# Fitting a minibinder to a PadR family regulator

The target is a PadR family transcriptional regulator from Hydrogenibacillus schlegelii: MDHFARIHALFVLLDRAPIVGRRRLQKIACLAGLPFRFEFGDRGPYSYDLDAVTDRLVGEGLIATEATPEGTAYRLTDRGRRFFARLTADGYRFEPAEDVAALARLSPDRLEALATLEHFMRLGLSEDEAKKKIEALRPALKAVL

The starting design is a 63-residue minibinder: LEKMLRKLSDDELRRIRDAAHATREALFFKLDDPDAERTFAPAAKIFLTIEKILKEREAERRQ

Folding the sequences together gives this model.
């Protein structure tokens, strides 16, 4: 995998919307189809590599963070936008699988439910089978399915 | 440049690609510096051109 394709895709995500919450960033990135390998655990999708890339871009001043009551807010800096433009000029392209701004407005529980549903359907379950499995494993998610 | 690269074997291309990638990794976060930009841009072009050539060759082998 071209490492800059990953960086560019993350830039596309944050260009579409700032994202609040590290957990929400993971779920939104998974639903948007960012080129990372997501593992599904107790709380939905997680990619260590996405965390590492995000933290590196924060440390380099390409992504800004702000502490909020709802969690860490992530956004592109002016420097980040310049680096994003450079990768785009080099020919990198990424089209999110979902409307990122719409995803960014969803609750963590709704995002978890959607990502888990997509995961089970990718494993071969029908939508109905996947919903029933989610309700059985995590009854609290029933209201957001 | 692309015509010259197309004359090379897959192994030669992968070696050049990996060297170009290492150059890009070393310089990416320094691109505010024009000296870094002058080296990064050719390395990016070489890397992406080689990736295109290797993908085309892989697709041809599958047919």
């Amino acid at each position: 995998m071209d490492h800059f394709a990953r960086i560019h895709a993350l830039f596309v995500l944050l260009d579409r919307a700032p994202i609040v919450g590290r957990r929400r960033l993971q779920k939104i990135a998974c639903l948007a189809g960012l080129p990372f390998r997501f593992e599904f655990g107790d709380r939905g999708p997680y990619s260590y590599d996405l965390d590492a890339v995000t933290d590196r871009l924060v440390g380099e001043g390409l992504i800004a963070t702000e502490a909020t009551p709802e969690g860490t807010a992530y956004r592109l800096t002016d420097r980040g936008r310049r680096f994003f433009a450079r990768l785009t000029a080099d020919g990198y392209r990424f089209e999110p699988a979902e409307d990122v701004a719409a995803l960014a407005r969803l609750s963590p529980d709704r995002l978890e439910a959607l990502a888990t549903l997509e995961h089970f359907m990718r494993l071969g379950l029908s939508e109905d089978e996947a919903k029933k499995k989610i309700e059985a494993l995590r009854p609290a998610l029933k209201a957001v399915l | 440049l692309e015509k010259m690269l197309r004359k090379l074997s897959d192994d030669e291309l992968r070696r050049i690609r990996d060297a170009a990638h290492a150059t890009r990794e070393a310089l990416f976060f320094k691109l505010d510096d024009p000296d870094a930009e002058r080296t990064f841009a050719p390395a990016a072009k070489i890397f992406l051109t080689i990736e295109k050539i290797l993908k085309e060759r892989e697709a041809e082998r599958r047919q």

The site on the target is mostly helical. F4, I7, L57, L62, F83 and L87 form a hydrophobic patch, with the charged residues R56, E60, R79, R86 and D90 nearby, and loops contribute D2 and Y92. The binder meets this surface with helix 2 (H21, R24), a loop (F28, F29, L31, D32) and helix 3 (E37, F40, F47, L48).

All structures and binding outcomes here are computed, not measured. Each mutant is made from, and compared with, the template, meaning the best design so far.

## The binder's loop and the start of helix 3

After F28L/E37Q, the binder is predicted to hold the target far more loosely than the template does. In the template, loop residue F28 rests against the target's F4, I7, F83 and L87, while E37 on helix 3 forms a salt bridge with target R86. Leucine offers less hydrophobic surface, and glutamine removes the charge. The mutant cannot be placed reliably on the target, and either mutation could be responsible.

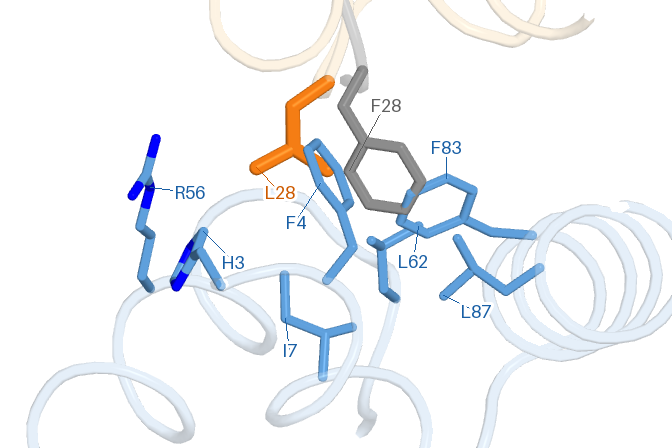
F28L near target F4, I7, F83 and L87, with the old side chain in gray, the new one in orange and target residues in blue. These views use one predicted model apiece and draw its polar contacts as dashes; the discussion ignores those that don't recur across predictions.

If F29E goes ahead, the template is expected to be the better binder by a wide margin. The binder's F29 lays its ring against target R56, L57, E60 and L62, and its backbone hydrogen-bonds to R79. No dependable arrangement emerges for the mutant, but a carboxylate probably makes a poor neighbor for leucines and another glutamate, even with arginines close by.

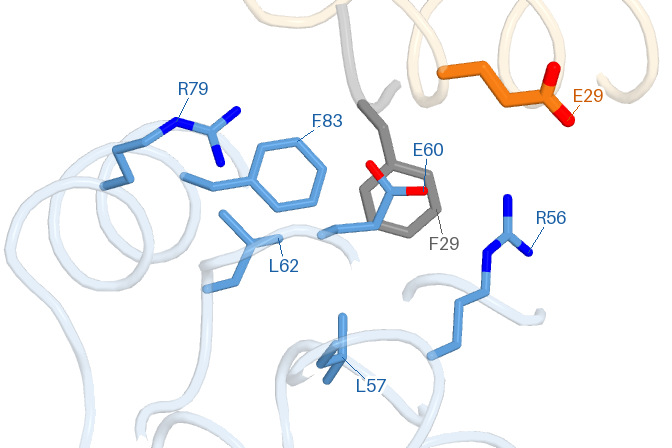
F29E among target R56, L57, E60, L62 and R79.

As a variant of the template, F28L/L31Q is a much weaker binder in the prediction. Both loop residues normally touch target F83, so the pair takes away an aromatic ring and turns a hydrophobic neighbor polar. Poorer coverage of F83 is a plausible cause, though the modelled complex is too uncertain to show new contacts.

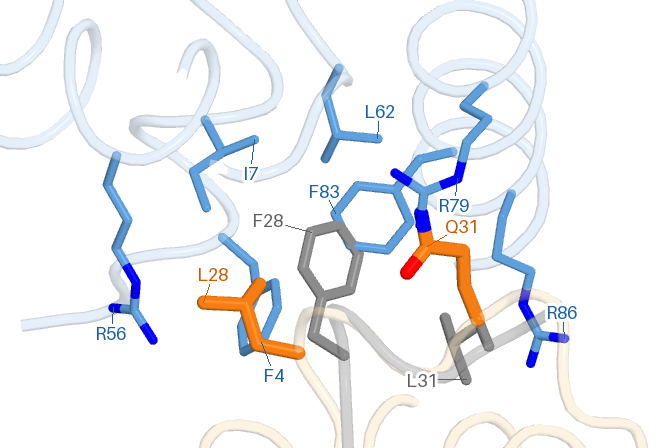
F28L/L31Q beside target F4, I7, F83 and R86.

After E37G, the binder's computed grip is about as tight as the template's, and the mutation is not kept. Glycine gives up the salt bridge and only grazes target R86. Along helix 3, F40 moves from target R86 to F4, and A44 replaces L48 against target D90. The salt bridge seems dispensable, which makes F28L the likelier culprit in F28L/E37Q.

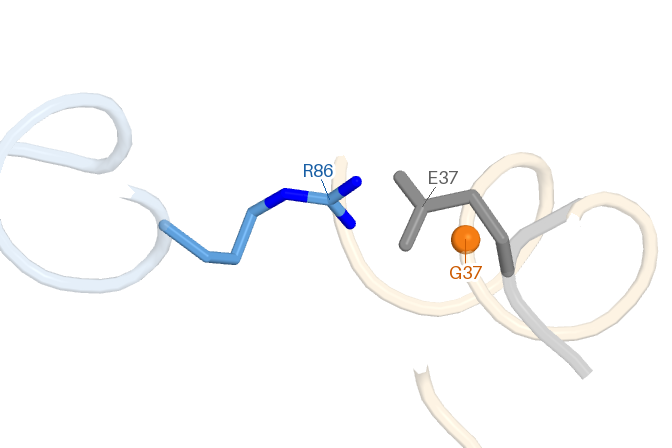
E37G next to target R86.

## Helix 2 and the target's F4

If R24Q goes ahead, the template is predicted to be far outperformed. Like the arginine it replaces on helix 2, glutamine lies against target F4 and hydrogen-bonds to Y92. The differences are elsewhere: binder F28 reaches target L62, F40 trades target R86 for L87, A44 takes over from L48 at target D90, and D32 loses its salt bridge to target R82. The shorter, neutral side chain may let the binder settle better onto the hydrophobic patch. R24Q becomes the template.

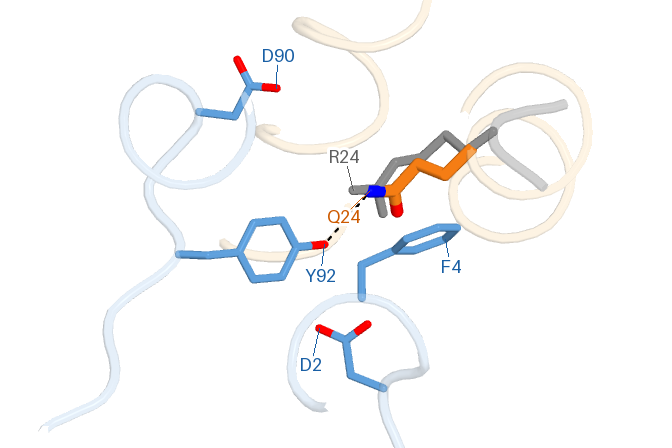
R24Q with target D2, F4, D90 and Y92.

As a variant of this new template, E25Q is modelled as an about equally effective binder, so E25 stays. Glutamate and glutamine both lean on target F4 from helix 2, suggesting that this contact does not depend on a negative charge.

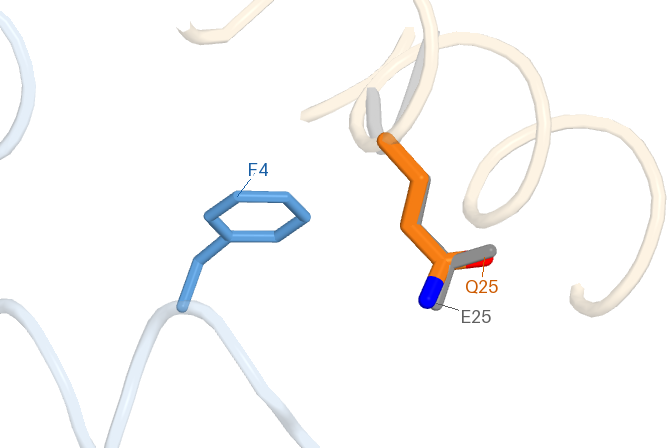
E25Q alongside target F4.

## Helix 3 facing the target's L87 and D90

After F40I/A44L, the binder is expected to hold on much more loosely than the template. Binder F40 contacts target F4 and L87, and the small A44 sits against target D90. Isoleucine may fail to fill the ring's space, while leucine may crowd a close approach. With no trustworthy placement for the mutant, and both mutations made together, the cause stays open.

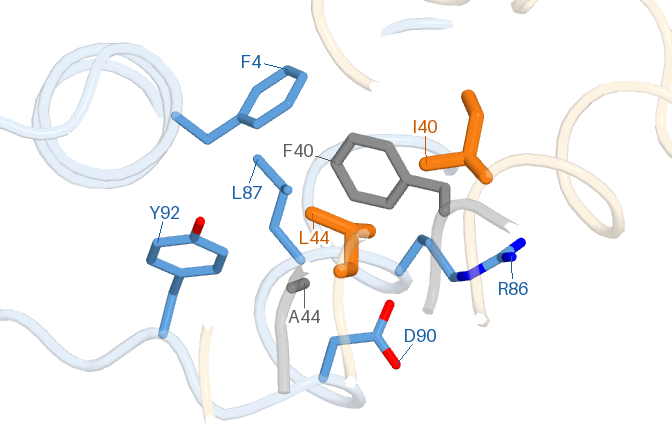
F40I/A44L near target F4, L87 and D90.

If A41W goes ahead, the template remains by far the better predicted binder. The binder's A41 only brushes target R86 and D90, and the tryptophan mutant yields no convincing complex. The likely reading is that the gap between the helices is too narrow for an indole ring.

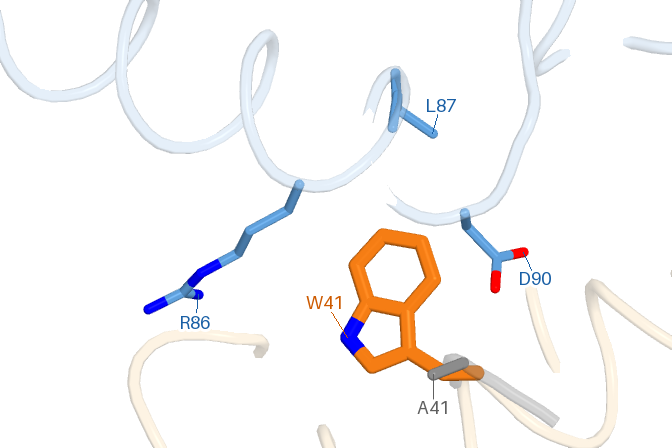
A41W opposite target R86, L87 and D90.

## The loop's aromatic pair

As a variant of the template, F28L/F29Y is computed to bind far more weakly. It shrinks the side chain facing target F4, I7, L62, F83 and L87, and adds a hydroxyl to the ring beside target L57 and L62. Either a cavity or a buried polar group could be costly, but the mutant's position is too uncertain to tell.

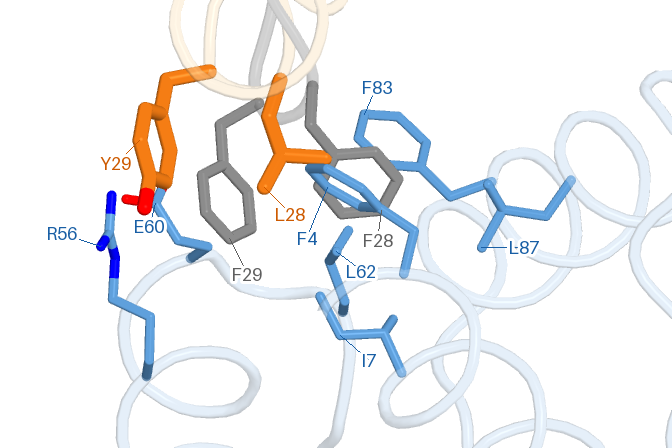
F28L/F29Y laid onto the template's pose, near target F4, I7, E60, L62 and F83.

After Q24G/F28W, the modelled hold is much looser than the template's. Glycine removes the side chain that touches target F4 and hydrogen-bonds to Y92, and it can destabilize a helix. Tryptophan may be too bulky for F28's hydrophobic pocket. Both explanations are inferences, since the pair produces no reliable bound structure.

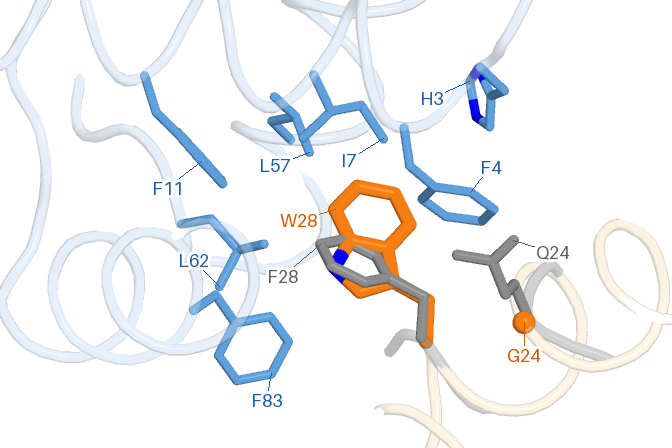
Q24G/F28W laid onto the template's pose, near target F4, I7, F11, L62 and F83.

## The polar rim

If K45R goes ahead, the template is expected to be roughly matched. The binder's K45, on helix 3, has no lasting target contact, whereas arginine hydrogen-bonds to the backbone of target A89. Such a bond at the edge may gain little over bonding to water. The template keeps its lysine.

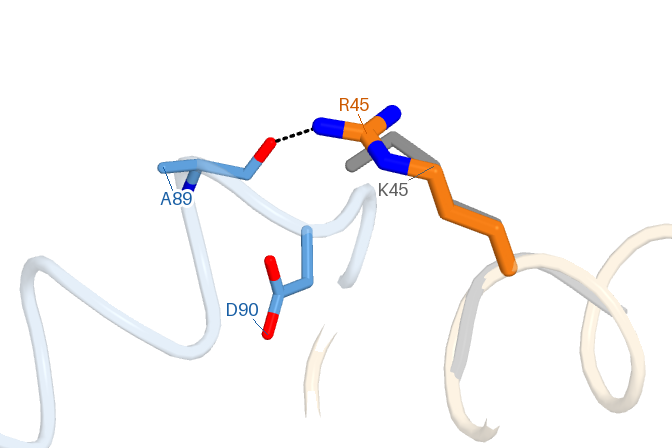
K45R by target A89 and D90.

As a variant of the template, D32E/A41S is a stronger predicted binder. In the loop, E32 preserves aspartate's salt bridge to target R79 and its contact with F83. On helix 3, S41 hydrogen-bonds to target R86 and D90, which alanine hardly reached, and binder K45 now meets D90 too. Serine plausibly suits a tight polar gap that cannot take tryptophan, although the gain belongs to the pair. Both mutations join R24Q in the template.

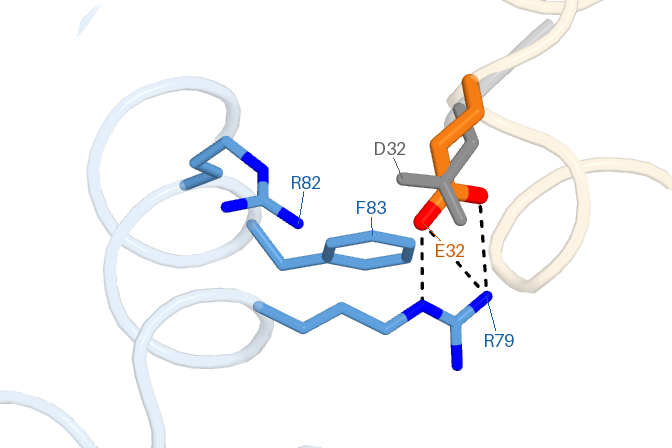
D32E with target R79, R82 and F83.

After Q24L/E37D, the binder is predicted to hold on far more loosely than this template. L24 still touches target F4 but cannot hydrogen-bond to Y92, and D37 exchanges the salt bridge with target R86 for a backbone hydrogen bond. The whole binder shifts: H21 and E25 leave target F4, F28 leaves target L62, and F40 picks up target F83. Since glycine was tolerated at position 37 earlier, the loss of glutamine is the more suspect change, though it is not tested alone.

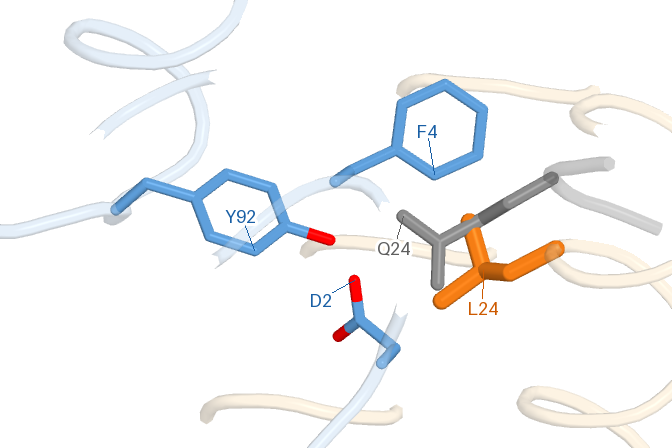
Q24L near target D2, F4 and Y92.

If S41A/F47Y goes ahead, the template is computed to be the better binder. Returning to alanine removes the hydrogen bonds to target R86 and D90, and binder L31 and K45 lose touch with those residues, respectively. Farther along helix 3, Y47 keeps phenylalanine's contact with target D2 and adds a hydrogen bond to its backbone. The result fits a useful role for S41, but tyrosine could carry a cost of its own.

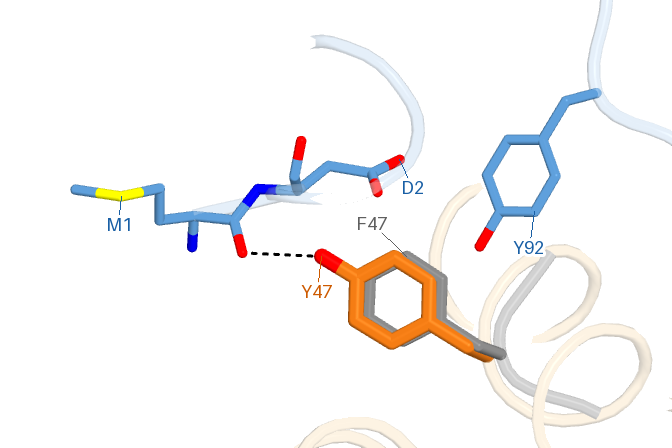
F47Y beside target M1, D2 and Y92.

## The hydrophobic patch and its surroundings

As a variant of the template, F28L/F29I is predicted to be a far weaker binder. Of F28's partners on the target, L28 retains only F83. I29 merely skims target E60, giving up R56, L57, L62 and the backbone hydrogen bond to R79. Binder F40 gains contact with target F83 and R86, apparently without compensating. These smaller, branched side chains seem unable to span the patch as the rings do, despite being hydrophobic.

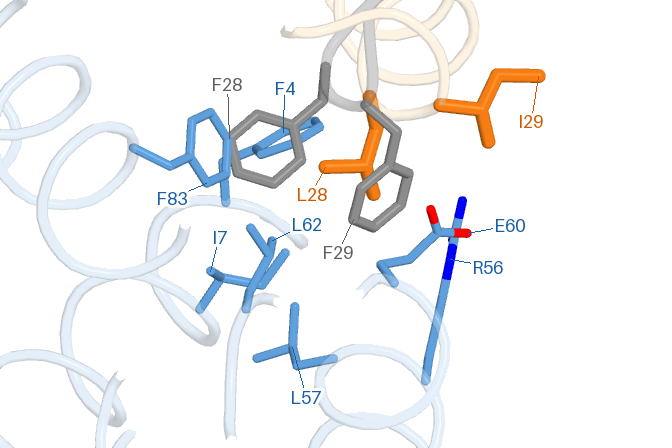
F28L/F29I among target F4, I7, L57, E60, L62 and F83.

After L8Y, the computed hold is much looser than the template's. Neither leucine nor tyrosine at this binder loop position makes a steady target contact, so direct contacts do not explain the drop. Elsewhere, F28 loses target L87 and F29 loses target L57 and L62, while E25 and E32 gain salt bridges to target R56 and R82, respectively. The larger residue may disturb the binder's own fold and, through it, the interface.

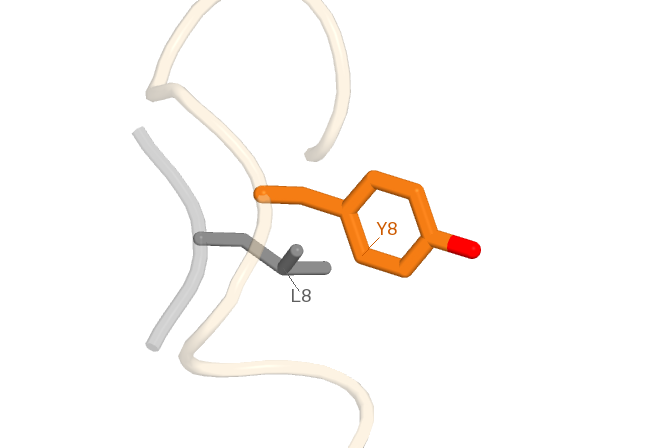
L8Y, with no target residue close enough to be drawn.

If E25K goes ahead, the prediction is an approximate match for the template, which stays unchanged. Lysine maintains the helix 2 contact with target F4 and also reaches H3. Negative, neutral and positive side chains have now fared alike here, so charge appears to matter little.

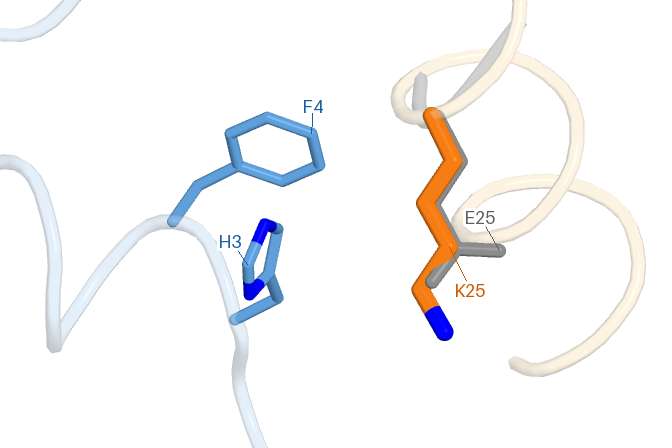
E25K next to target H3 and F4.

As a variant of the template, I46T is expected to bind about equally well, and it is not carried forward. Neither side chain at this helix 3 position engages the target steadily, which probably explains why a smaller, more polar residue is tolerated.

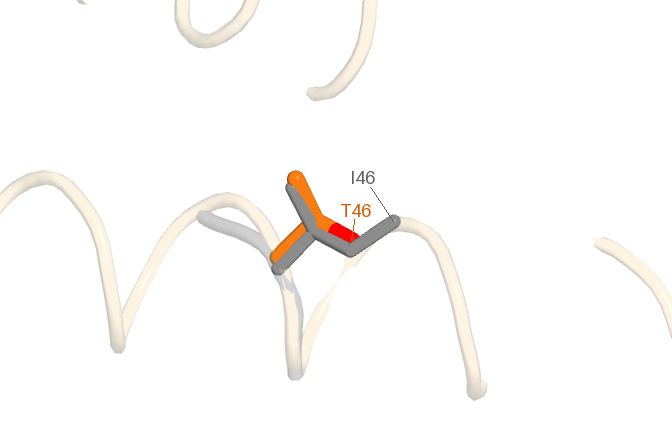
I46T, with no target residue near enough to appear.

After L31N/F47Y, the binder is modelled as holding on far more loosely than the template. L31 lies against target F83 and R86; asparagine stays on F83 but meets R86 through a backbone hydrogen bond. Y47 remains against target D2. Binder F28 loses target L87 and F29 loses target R56 and L57, and new contacts, including a salt bridge from E32 to target R82, do not appear to make up for that. Leucine may help seat the loop, though F47Y could share the blame.

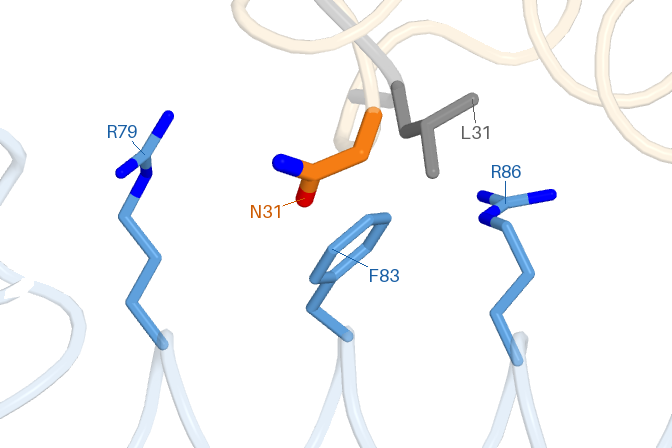
L31N near target R79, F83 and R86.

## What the target wants from a binder

The best design overall is R24Q/D32E/A41S, with a confidently modelled interface and far better predicted binding than the start: LEKMLRKLSDDELRRIRDAAHATQEALFFKLEDPDAERTFSPAAKIFLTIEKILKEREAERRQ

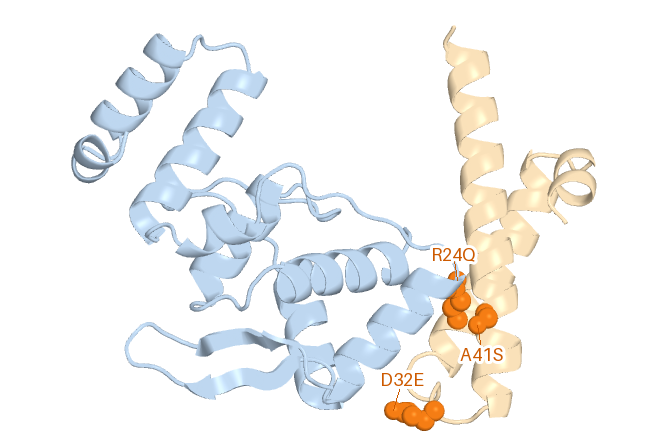
The whole complex, with the target in pale blue, the binder in pale orange and the R24Q/D32E/A41S side chains as orange spheres.

The predictions favor phenylalanines at binder positions 28 and 29, covering the target's F4, I7, L57, L62, F83 and L87. Every mutant that alters either ring fares far worse, although only F29E tests one in isolation. L31 and F40 extend this hydrophobic surface. They are best left in place, along with A44 and F47, on the evidence of paired mutations.

Around that center, the predictions favor neutral polar side chains of modest size. Glutamine at position 24, touching target F4 and hydrogen-bonding to Y92, gives the clearest gain. Serine at 41, facing target R86 and D90, is favored together with glutamate at 32, which pairs with target R79. Binder positions 25, 37, 45 and 46 tolerate the single mutations tried.

The changes to avoid are a negative charge at 29, smaller aliphatic replacements for the loop's rings, and a bulky aromatic at 41 or at 8, even though the latter lies off the interface. In these models, extra salt bridges at the rim do not rescue a binder whose phenylalanines lose part of the hydrophobic patch.